# Side-chain substitutions in an antibody Fv against an S4 domain protein

The target was a bacterial RNA-binding S4 domain-containing protein.

Target sequence: MLELKIKDDFIKLGQAMKLADLVDSGVDAKLVIQDGQVSVNGEAEYQRGKKLRDGDIFEFDGTQVKVVSREA

Starting Fv, numbered sequentially along each chain: VH: EVQLVESGGGLVQPGGSLKLSCAASGFTFSDSIMNWVRQAPGKGLEWVARIKTKADNYDTYYADSVKDRFTISRDDSKNTAYLQMNNLKTEDTAVYYCARRDEDEPFYFDYWGQGTLVTVSS VL: QTVVTQEPSLTVSPGGTVTLTCGSSTGAVRRIILANWVQQKPGQAPRGLIGSAKYRVSGTPARFSGSLLGGKAALTLSGVQPEDEAEYYCLLYRRIHKVFGGGTKLTVL

The two are predicted to dock like this:
């Protein structure tokens, strides 16, 4: 399971996917999320603006990524 | 009109080096992800390398077959992508195409160059 | 080591309909985010046709349509023209690597 470290309280799902190298562009993220190919905490997510916080896990194409807060 | 023009191909001995160039025009080069794709004579297409934009820290990615031998780079001020090929092998013989990904479109490799031939032979 | 599989060759009569498929050795294609189709006519450089499974690149004729069906990507040509004789490559996106299929040689007779 990969970890994605964030410095804010949250990261939006589309941004998280790009930052974790699961997609090349924001358009890629939009298309696969709207098509139901991405899950958050085991449930399909259709909103690219879904806010992910410390401990949230998202999955695409067999790769799971856990969101982890950085020290302030 | 979008144009991609590869150059720098030629005949080289095994173990040699060659640097390819891809000159771009007709679009905002600095906003495009750039790729190299090759085609051995009579064979299919093989993705070789990708370089992302400045916004994505110019991150680079390589096929396993060329990793540690090839280096993709770009110069946004010259609208040019490059492929430095070192320690060339006979199996690297191919036509090398550059191709772009427009970040605003839902398509990979919408425009391709004409290709430049690299022949690795004794 | 993902292998992307396409029919090696297909034949269609002018005006006919043909469907090319694209599968992955690692499972159903619905896990692979963006199926893309590239056309290469004899002696020419490739050109893009379809991106993100179904979106036509500017200049792609309407007779070309793309879809995801039955765990594979599909390219359907309806009303095939003689100039559609070409090799068609599927590209599947796997995280950081792009994997081309072996290509389908389409013969129009």
């Amino acid at each position: 399971m990969l970890e994605l470290k964030i410095k804010d309280d949250f990261i939006k799902l589309g941004q998280a996917m790009k930052l974790a190298d699961l997609v090349d562009s924001g358009v890629d993220a939009k298309l696969v999320i709207q098509d139901g190919q991405v899950s958050v905490n085991g449930e399909a997510e259709y909103q690219r603006g879904k806010k992910l916080r410390d401990g949230d896990i998202f999955e695409f194409d067999g790769t799971q990524v856990k969101v982890v807060s950085r020290e302030a | 009109e979008v144009q991609l023009v590869e150059s720098g191909g030629g005949l080289v001995q095994p173990g040699g080096s060659l640097k390819l160039s891809c000159a771009a025009s007709g679009f905002t080069f600095s906003d495009s992800i750039m790729n190299w794709v090759r085609q051995a004579p009579g064979k299919g297409l093989e993705w070789v390398a990708r370089i992302k934009t400045k916004a994505d820290n110019y991150d680079t990615y390589y096929a396993d077959s060329v990793k540690d031998r090839f280096t993709i780079s770009r110069d946004d001020s010259k609208n040019t992508a490059y492929l430095q090929m070192n320690n060339l092998k006979t199996e690297d013989t191919a036509v090398y195409y550059c191709a772009r990904r427009d970040e605003d479109e839902p398509f990979y490799f919408d425009y391709w160059g004409q290709g430049t031939l690299v022949t690795v032979s004794s | 080591q993902t292998v992307v599989t396409q029919e090696p060759s297909l034949t269609v009569s002018p005006g006919g309909t043909v469907t090319l498929t694209c599968g992955s050795s690692t499972g159903a294609v619905r896990r692979i985010i963006l199926a893309n189709w590239v056309q290469q006519k004899p002696g020419q450089a490739p050109r893009g046709l379809i991106g993100s499974a179904k979106y036509r690149v500017s200049g792609t004729p309407a007779r070309f349509s793309g879809s995801l069906l039955g765990g594979k990507a599909a390219l359907t040509l309806s009303g095939v023209q003689p100039e559609d004789e070409a090799e068609y490559y599927c590209l599947l996106y796997r995280r950081i690597h792009k994997v081309f299929g072996g290509g389908t040689k389409l013969t129009v007779l």

All structures and effects on binding were computed, and none was measured experimentally.

## CDR-L3 and the target's Asp21–Asp24 loop

VH Lys52→Asn, VL Ile33→Tyr and VL Tyr93→Phe were predicted to render the Fv less potent at binding than the starting design, the first baseline. Lys52 had formed a salt bridge with target Asp21, and Ile33 had rested against target Val32 and Phe60. Tyr93 had hydrogen-bonded to the backbone of target Asp24, which a phenylalanine side chain cannot do. The mutant could not be placed reliably, leaving the cause unresolved.

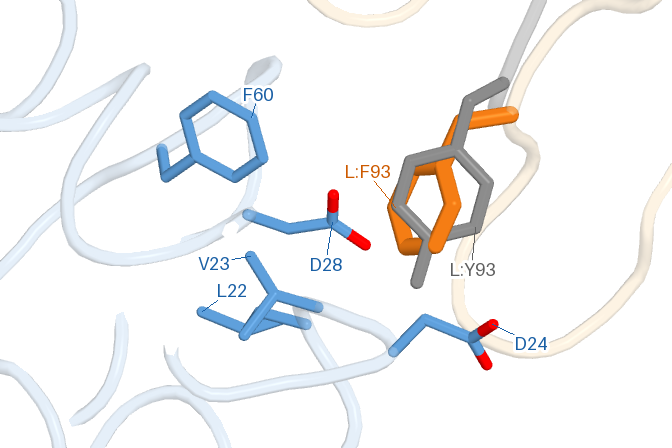
VL Tyr93→Phe near target Val23, Asp24 and Asp28, with the old side chain gray, the new one orange and target residues blue. These views use one predicted model apiece and draw its polar contacts as dashes; the text goes by what most predictions agree on, which may be fewer bonds.

Following VL Tyr93→Gln and VL Ile96→Arg, the target was predicted to be bound far better. Gln93 exchanged the tyrosine's loop contacts for a hydrogen bond to target Asp28. Arg96 lay against target Asp21, which isoleucine had only grazed, plausibly complementing its negative charge. Neither substitution was tested alone, and both entered the baseline.

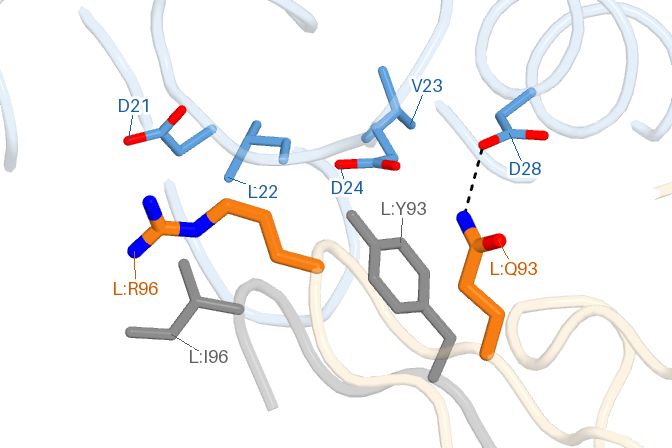
VL Tyr93→Gln and Ile96→Arg with target Asp21, Asp24 and Asp28.

## VL near target Gln37 and Phe60

Introduced into this baseline, VH Ile33→Thr, VL Arg31→Leu and VL Tyr55→Phe produced a computed gain in binding. VL residue 31 gave up a salt bridge with target Asp35, stayed against Gln37 and reached Phe60, a suitable nonpolar partner for leucine. Phe55 preserved the ring contact with target Leu31, while Thr33 had no stable partner. VH Lys52 also gained a salt bridge with target Asp24. All three substitutions were carried forward.

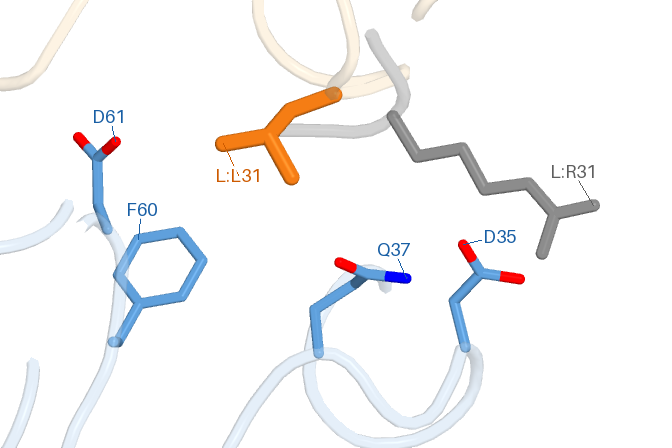
VL Arg31→Leu with target Asp35, Gln37, Phe60 and Asp61.

## VH opposite target Asp24 and Asp28

VH Arg50→Tyr, VH Glu105→Tyr and VH Tyr108→Arg rendered the Fv a weaker predicted binder than the baseline. Target Asp24 lost its salt bridge with Arg50 and its hydrogen bond with Tyr108, while residue 105 remained peripheral. New salt bridges, from Arg108 to target Asp28 and from VH Arg101 to target Asp24, apparently did not compensate.

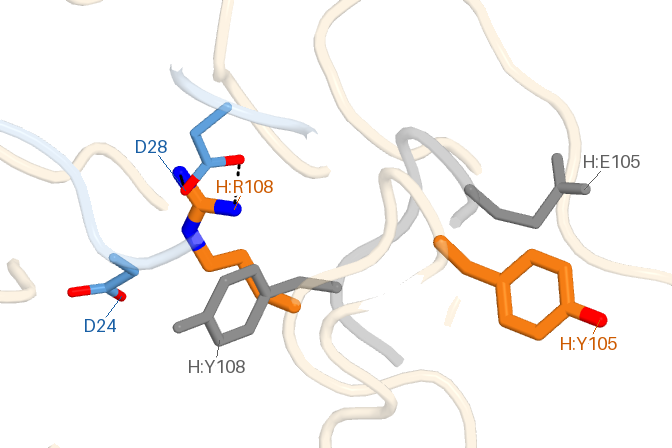
VH Tyr108→Arg and Glu105→Tyr with target Asp24 and Asp28.

After VH Lys52→Ser, VH Arg101→Leu and VL Arg95→Ile, the target was expected to be bound far worse. The original residues had paired with target Asp24, Asp28 and Asp61, respectively. No dependable model of the complex emerged, but removing three positive charges probably spoiled the match to this acidic surface.

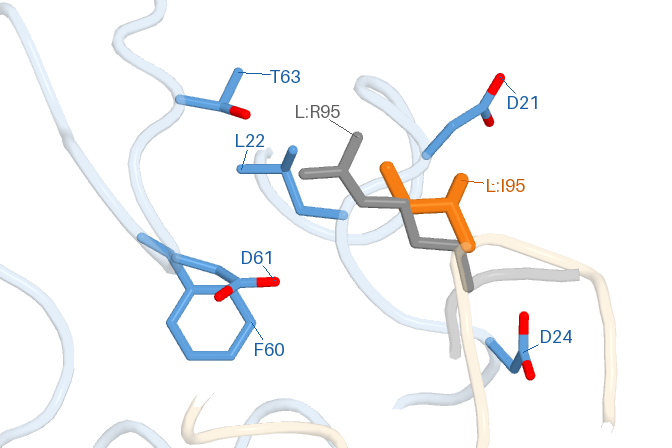
VL Arg95→Ile with target Leu22, Asp61 and Thr63.

## Around target Asp21, Asp24 and Asp61

In the same baseline, VL Leu31→Phe and VL Arg96→Trp produced a large loss in predicted binding. Phe31 retained leucine's partners and added target Asp61, whose salt bridge with VL Arg95 disappeared. Trp96 touched target Asp21 but could not reproduce arginine's salt bridge. Aromatic bulk seemed a poor replacement for charge pairing.

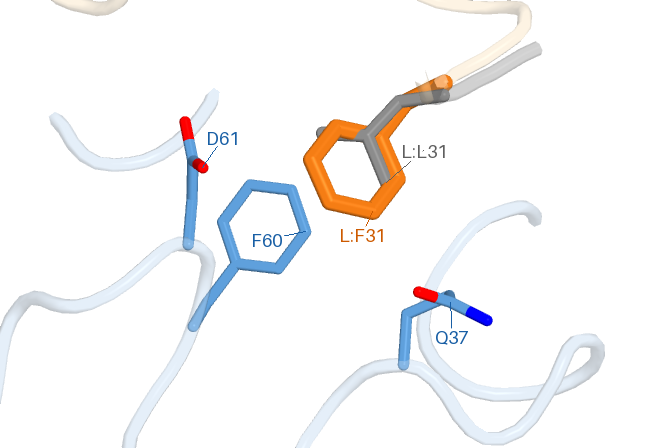
VL Leu31→Phe with target Gln37, Phe60 and Asp61.

VL Arg94→Asn and VL Arg95→Val were predicted to make the Fv less potent at binding. Both arginines had formed salt bridges with target Asp61. Asn94 merely brushed target Asp24, and Val95 settled against target Val23 and Asp24. The bridge between VL Arg96 and target Asp21 was also lost, suggesting a disturbance along CDR-L3.

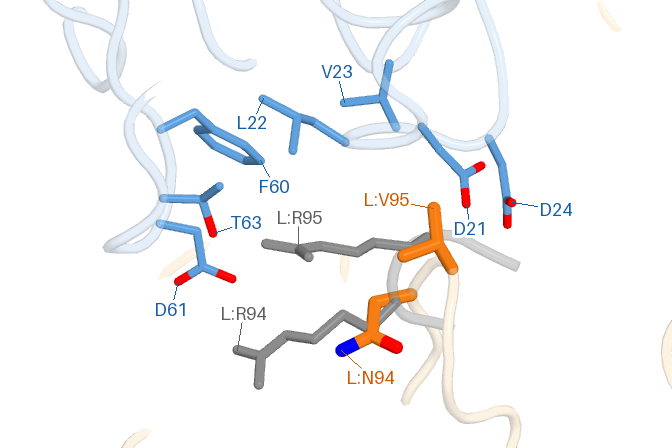
VL Arg95→Val and Arg94→Asn with target Val23, Asp24 and Asp61.

Following VH Glu105→Met and VL Arg95→Tyr, modelled binding was far worse than the baseline's. Residue 105 stayed at the fringe, near target Val27. Tyr95 kept the contact with target Leu22 but lost arginine's salt bridge to Asp61 and hydrogen bond to Thr63, making it the likelier cause.

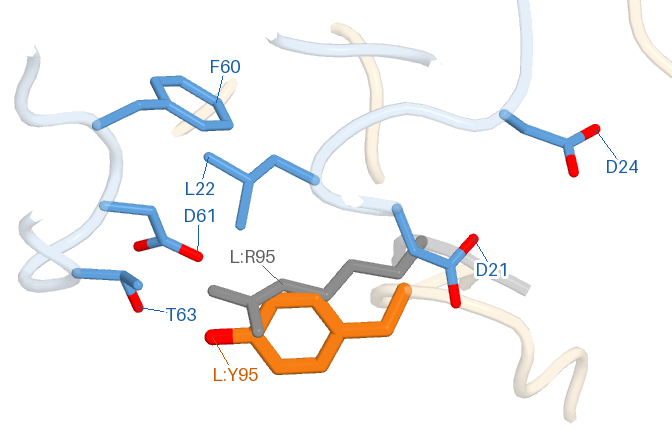
VL Arg95→Tyr with target Leu22, Asp61 and Thr63.

Introduced together, VH Lys52→Asn and VH Glu103→Asn produced a computed loss in binding. Lys52 had held target Asp24 by both a salt bridge and a backbone hydrogen bond, whereas the shorter, neutral asparagine found no lasting contact. Residue 103 skimmed target Ser25 and Val27 in either form, so the lysine offered the clearer explanation.

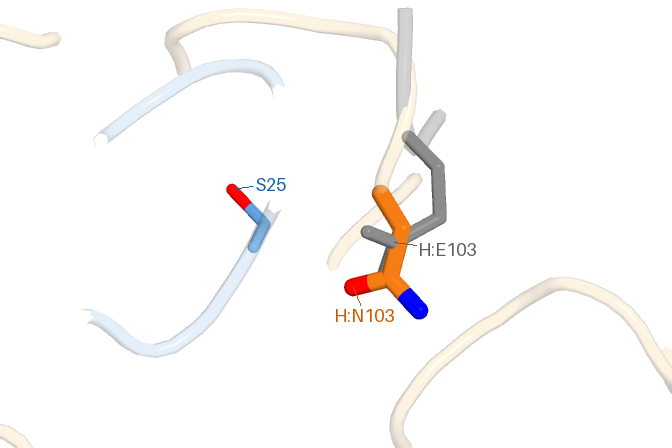
VH Glu103→Asn with target Ser25.

VL Leu31→Ser, VL Gln93→Tyr and VL Arg95→Gly left the Fv a much weaker predicted binder. Ser31 kept target Phe60 but lost Gln37, Tyr93 lacked glutamine's hydrogen bond to target Asp28, and Gly95 surrendered target Leu22, Asp61 and Thr63. VH Lys52 also switched from target Asp24 to Asp21, so the effects appeared to reach both chains.

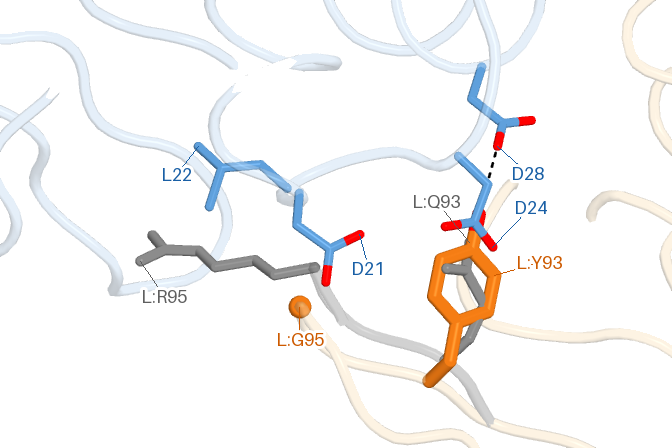
VL Arg95→Gly and Gln93→Tyr with target Asp21, Asp24 and Asp28, the old binder superimposed on the new pose.

With VL Ser52→Asn and VL Arg94→Lys, the target was predicted to be bound less well than by the baseline. Asn52 made fuller contact with target Leu31, and Lys94 preserved the salt bridge to target Asp61, so the direct contacts did not explain the decline. It may have been indirect, since VL Arg95 lost its bridge to target Asp61 and VH Tyr108 its hydrogen bond to target Asp24.

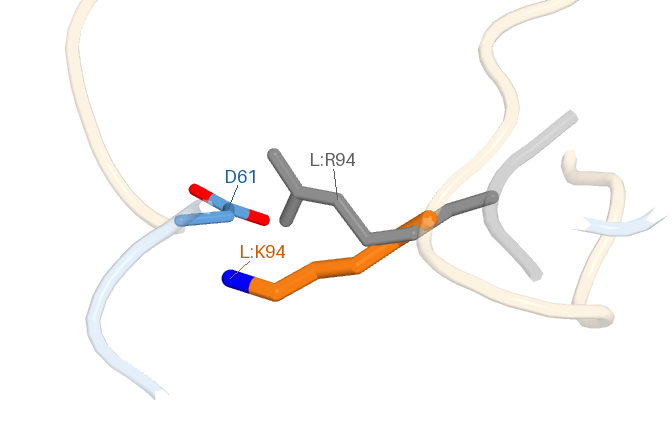
VL Arg94→Lys with target Asp61.

Placed in the baseline, VL Leu31→Gly, VL Arg94→His and VL Arg95→Gly caused a large drop in computed binding. Residue 31 no longer lay against target Phe60, and both arginine bridges to target Asp61 vanished. The glycines may also have made their loops more flexible.

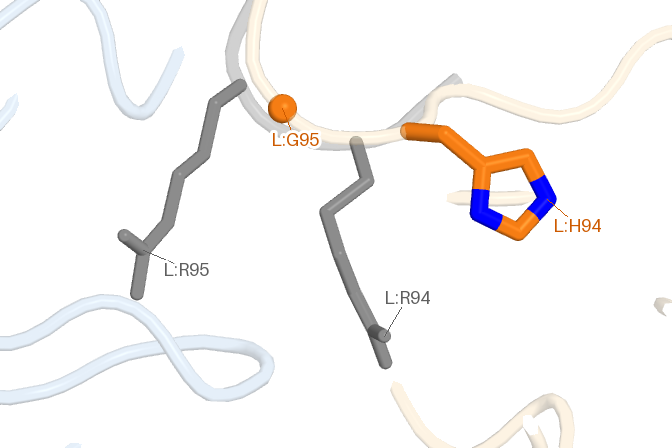
VL Arg95→Gly and Arg94→His, the old binder superimposed on the new pose, with no target residue near enough to draw.

VH Lys52→His, VL Ile33→Lys and VL Arg96→Asp were predicted to render the Fv far less potent at binding. The mutant's placement was uncertain, so only the former contacts offered clues. Lys52 and Arg96 had paired with target Asp24 and Asp21, and Ile33 had covered target Asp28, Leu31 and Val32. Aspartate would probably repel Asp21, while lysine would bring charge onto a partly nonpolar helix face.

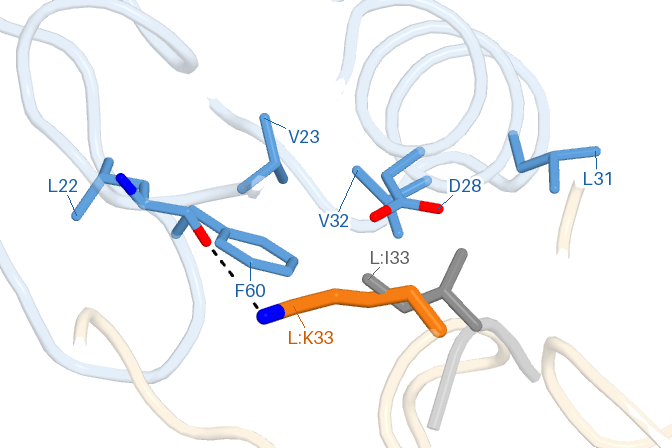
VL Ile33→Lys with target Asp28, Leu31, Val32 and Phe60.

## VH near target Lys18 and Ser25

Following VH Asp56→Ile and VH Glu103→Asn, the target was expected to be bound far worse. Isoleucine abolished the salt bridge with target Lys18, while residue 103 remained marginal. The Fv shifted, and VH Arg50 and Lys52 lost contacts with target Asp24 while pairing with Asp21. Asp56 may therefore have helped hold the interface in register.

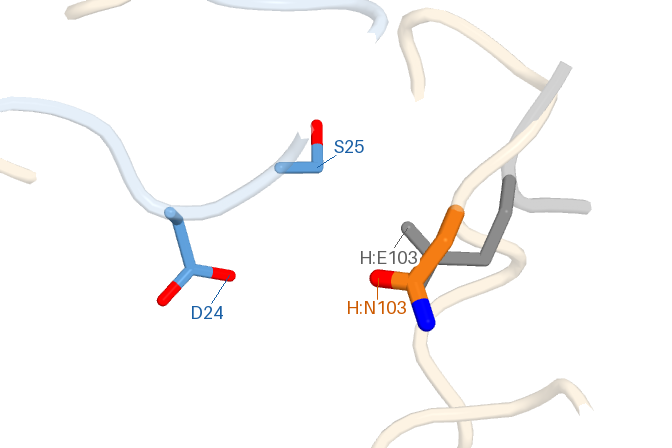
VH Glu103→Asn with target Asp24 and Ser25.

## VL along the Asp24 loop and adjoining helix

Introduced into the baseline, VL Gln93→Tyr and VL Lys98→Tyr produced a gain in predicted binding. In a shifted pose, Tyr93 traded the bond to target Asp28 for one to the Asp21 backbone and lay over Val23 and Asp24. Tyr98 replaced lysine's salt bridge to target Asp24 with a hydrogen bond and packing, while VH Arg101 gained a bridge to that aspartate. Tyr93 had also appeared in a much poorer mutant, so its value probably depended on its neighbors. Both substitutions joined the baseline.

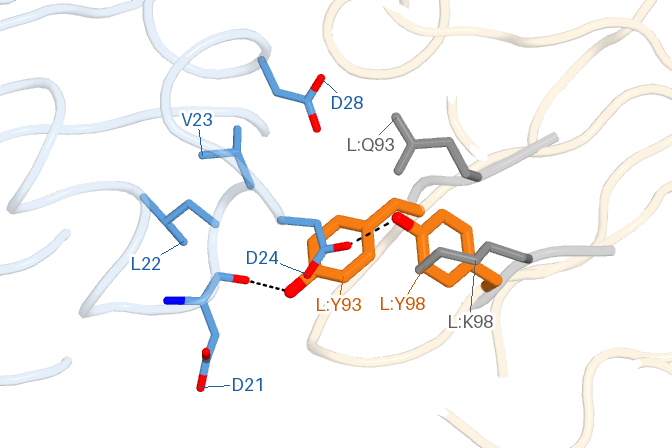
VL Gln93→Tyr and Lys98→Tyr with target Asp21, Val23, Asp24 and Asp28.

VL Leu34→Ile and VL Phe55→Leu made the Fv a far weaker modelled binder than this new baseline. Ile34 met the same target residues as leucine (Asp28, Leu31 and Val32), and Leu55 lost only a glancing contact with target Leu31. The contacts did not explain so large an effect, although isoleucine's branching may have fitted the helix less well.

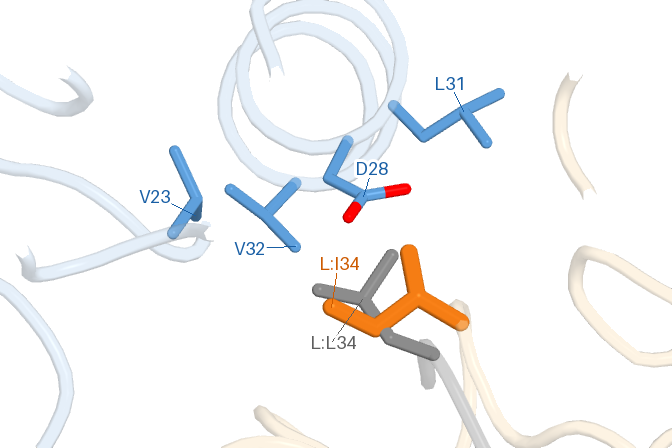
VL Leu34→Ile with target Asp28, Leu31 and Val32.

## The whole interface

The best design carried VH Ile33→Thr with VL Arg31→Leu, Tyr55→Phe, Ile96→Arg and Lys98→Tyr, and VL residue 93 had returned to tyrosine. Its interface was modelled with confidence, and it was predicted to bind far better than the start.

Final Fv: VH: EVQLVESGGGLVQPGGSLKLSCAASGFTFSDSTMNWVRQAPGKGLEWVARIKTKADNYDTYYADSVKDRFTISRDDSKNTAYLQMNNLKTEDTAVYYCARRDEDEPFYFDYWGQGTLVTVSS VL: QTVVTQEPSLTVSPGGTVTLTCGSSTGAVRLIILANWVQQKPGQAPRGLIGSAKFRVSGTPARFSGSLLGGKAALTLSGVQPEDEAEYYCLLYRRRHYVFGGGTKLTVL

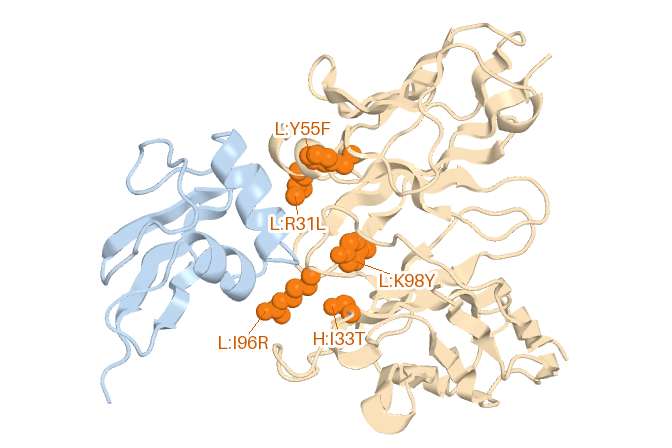
The final complex, with the target pale blue, the binder pale orange and side chains that differ from the start as orange spheres.

The predictions favored positive side chains facing the target's aspartates: VH Arg50, Lys52 and Arg101 around Asp24, with Arg101 also reaching Asp28, VL Arg96 at Asp21, and VL Arg94 at Asp61. Acidic VH Asp56 and Glu103 complemented target Lys18. VL Tyr93 and Tyr98 were favored as a pair, combining packing with hydrogen bonds on the Asp21–Asp24 loop. Leucines suited the nonpolar patches, with VL Leu31 against target Phe60 and VL Leu34 against target Leu31 and Val32.

The predictions disfavored mutants that neutralized or reversed these charges, or that put glycine, serine or phenylalanine in place of VL Leu31. Every mutant lacking VL Arg95 also fared worse, although that residue was not among the final model's main contacts. Because substitutions always came in groups, each preference at a single position remained an inference.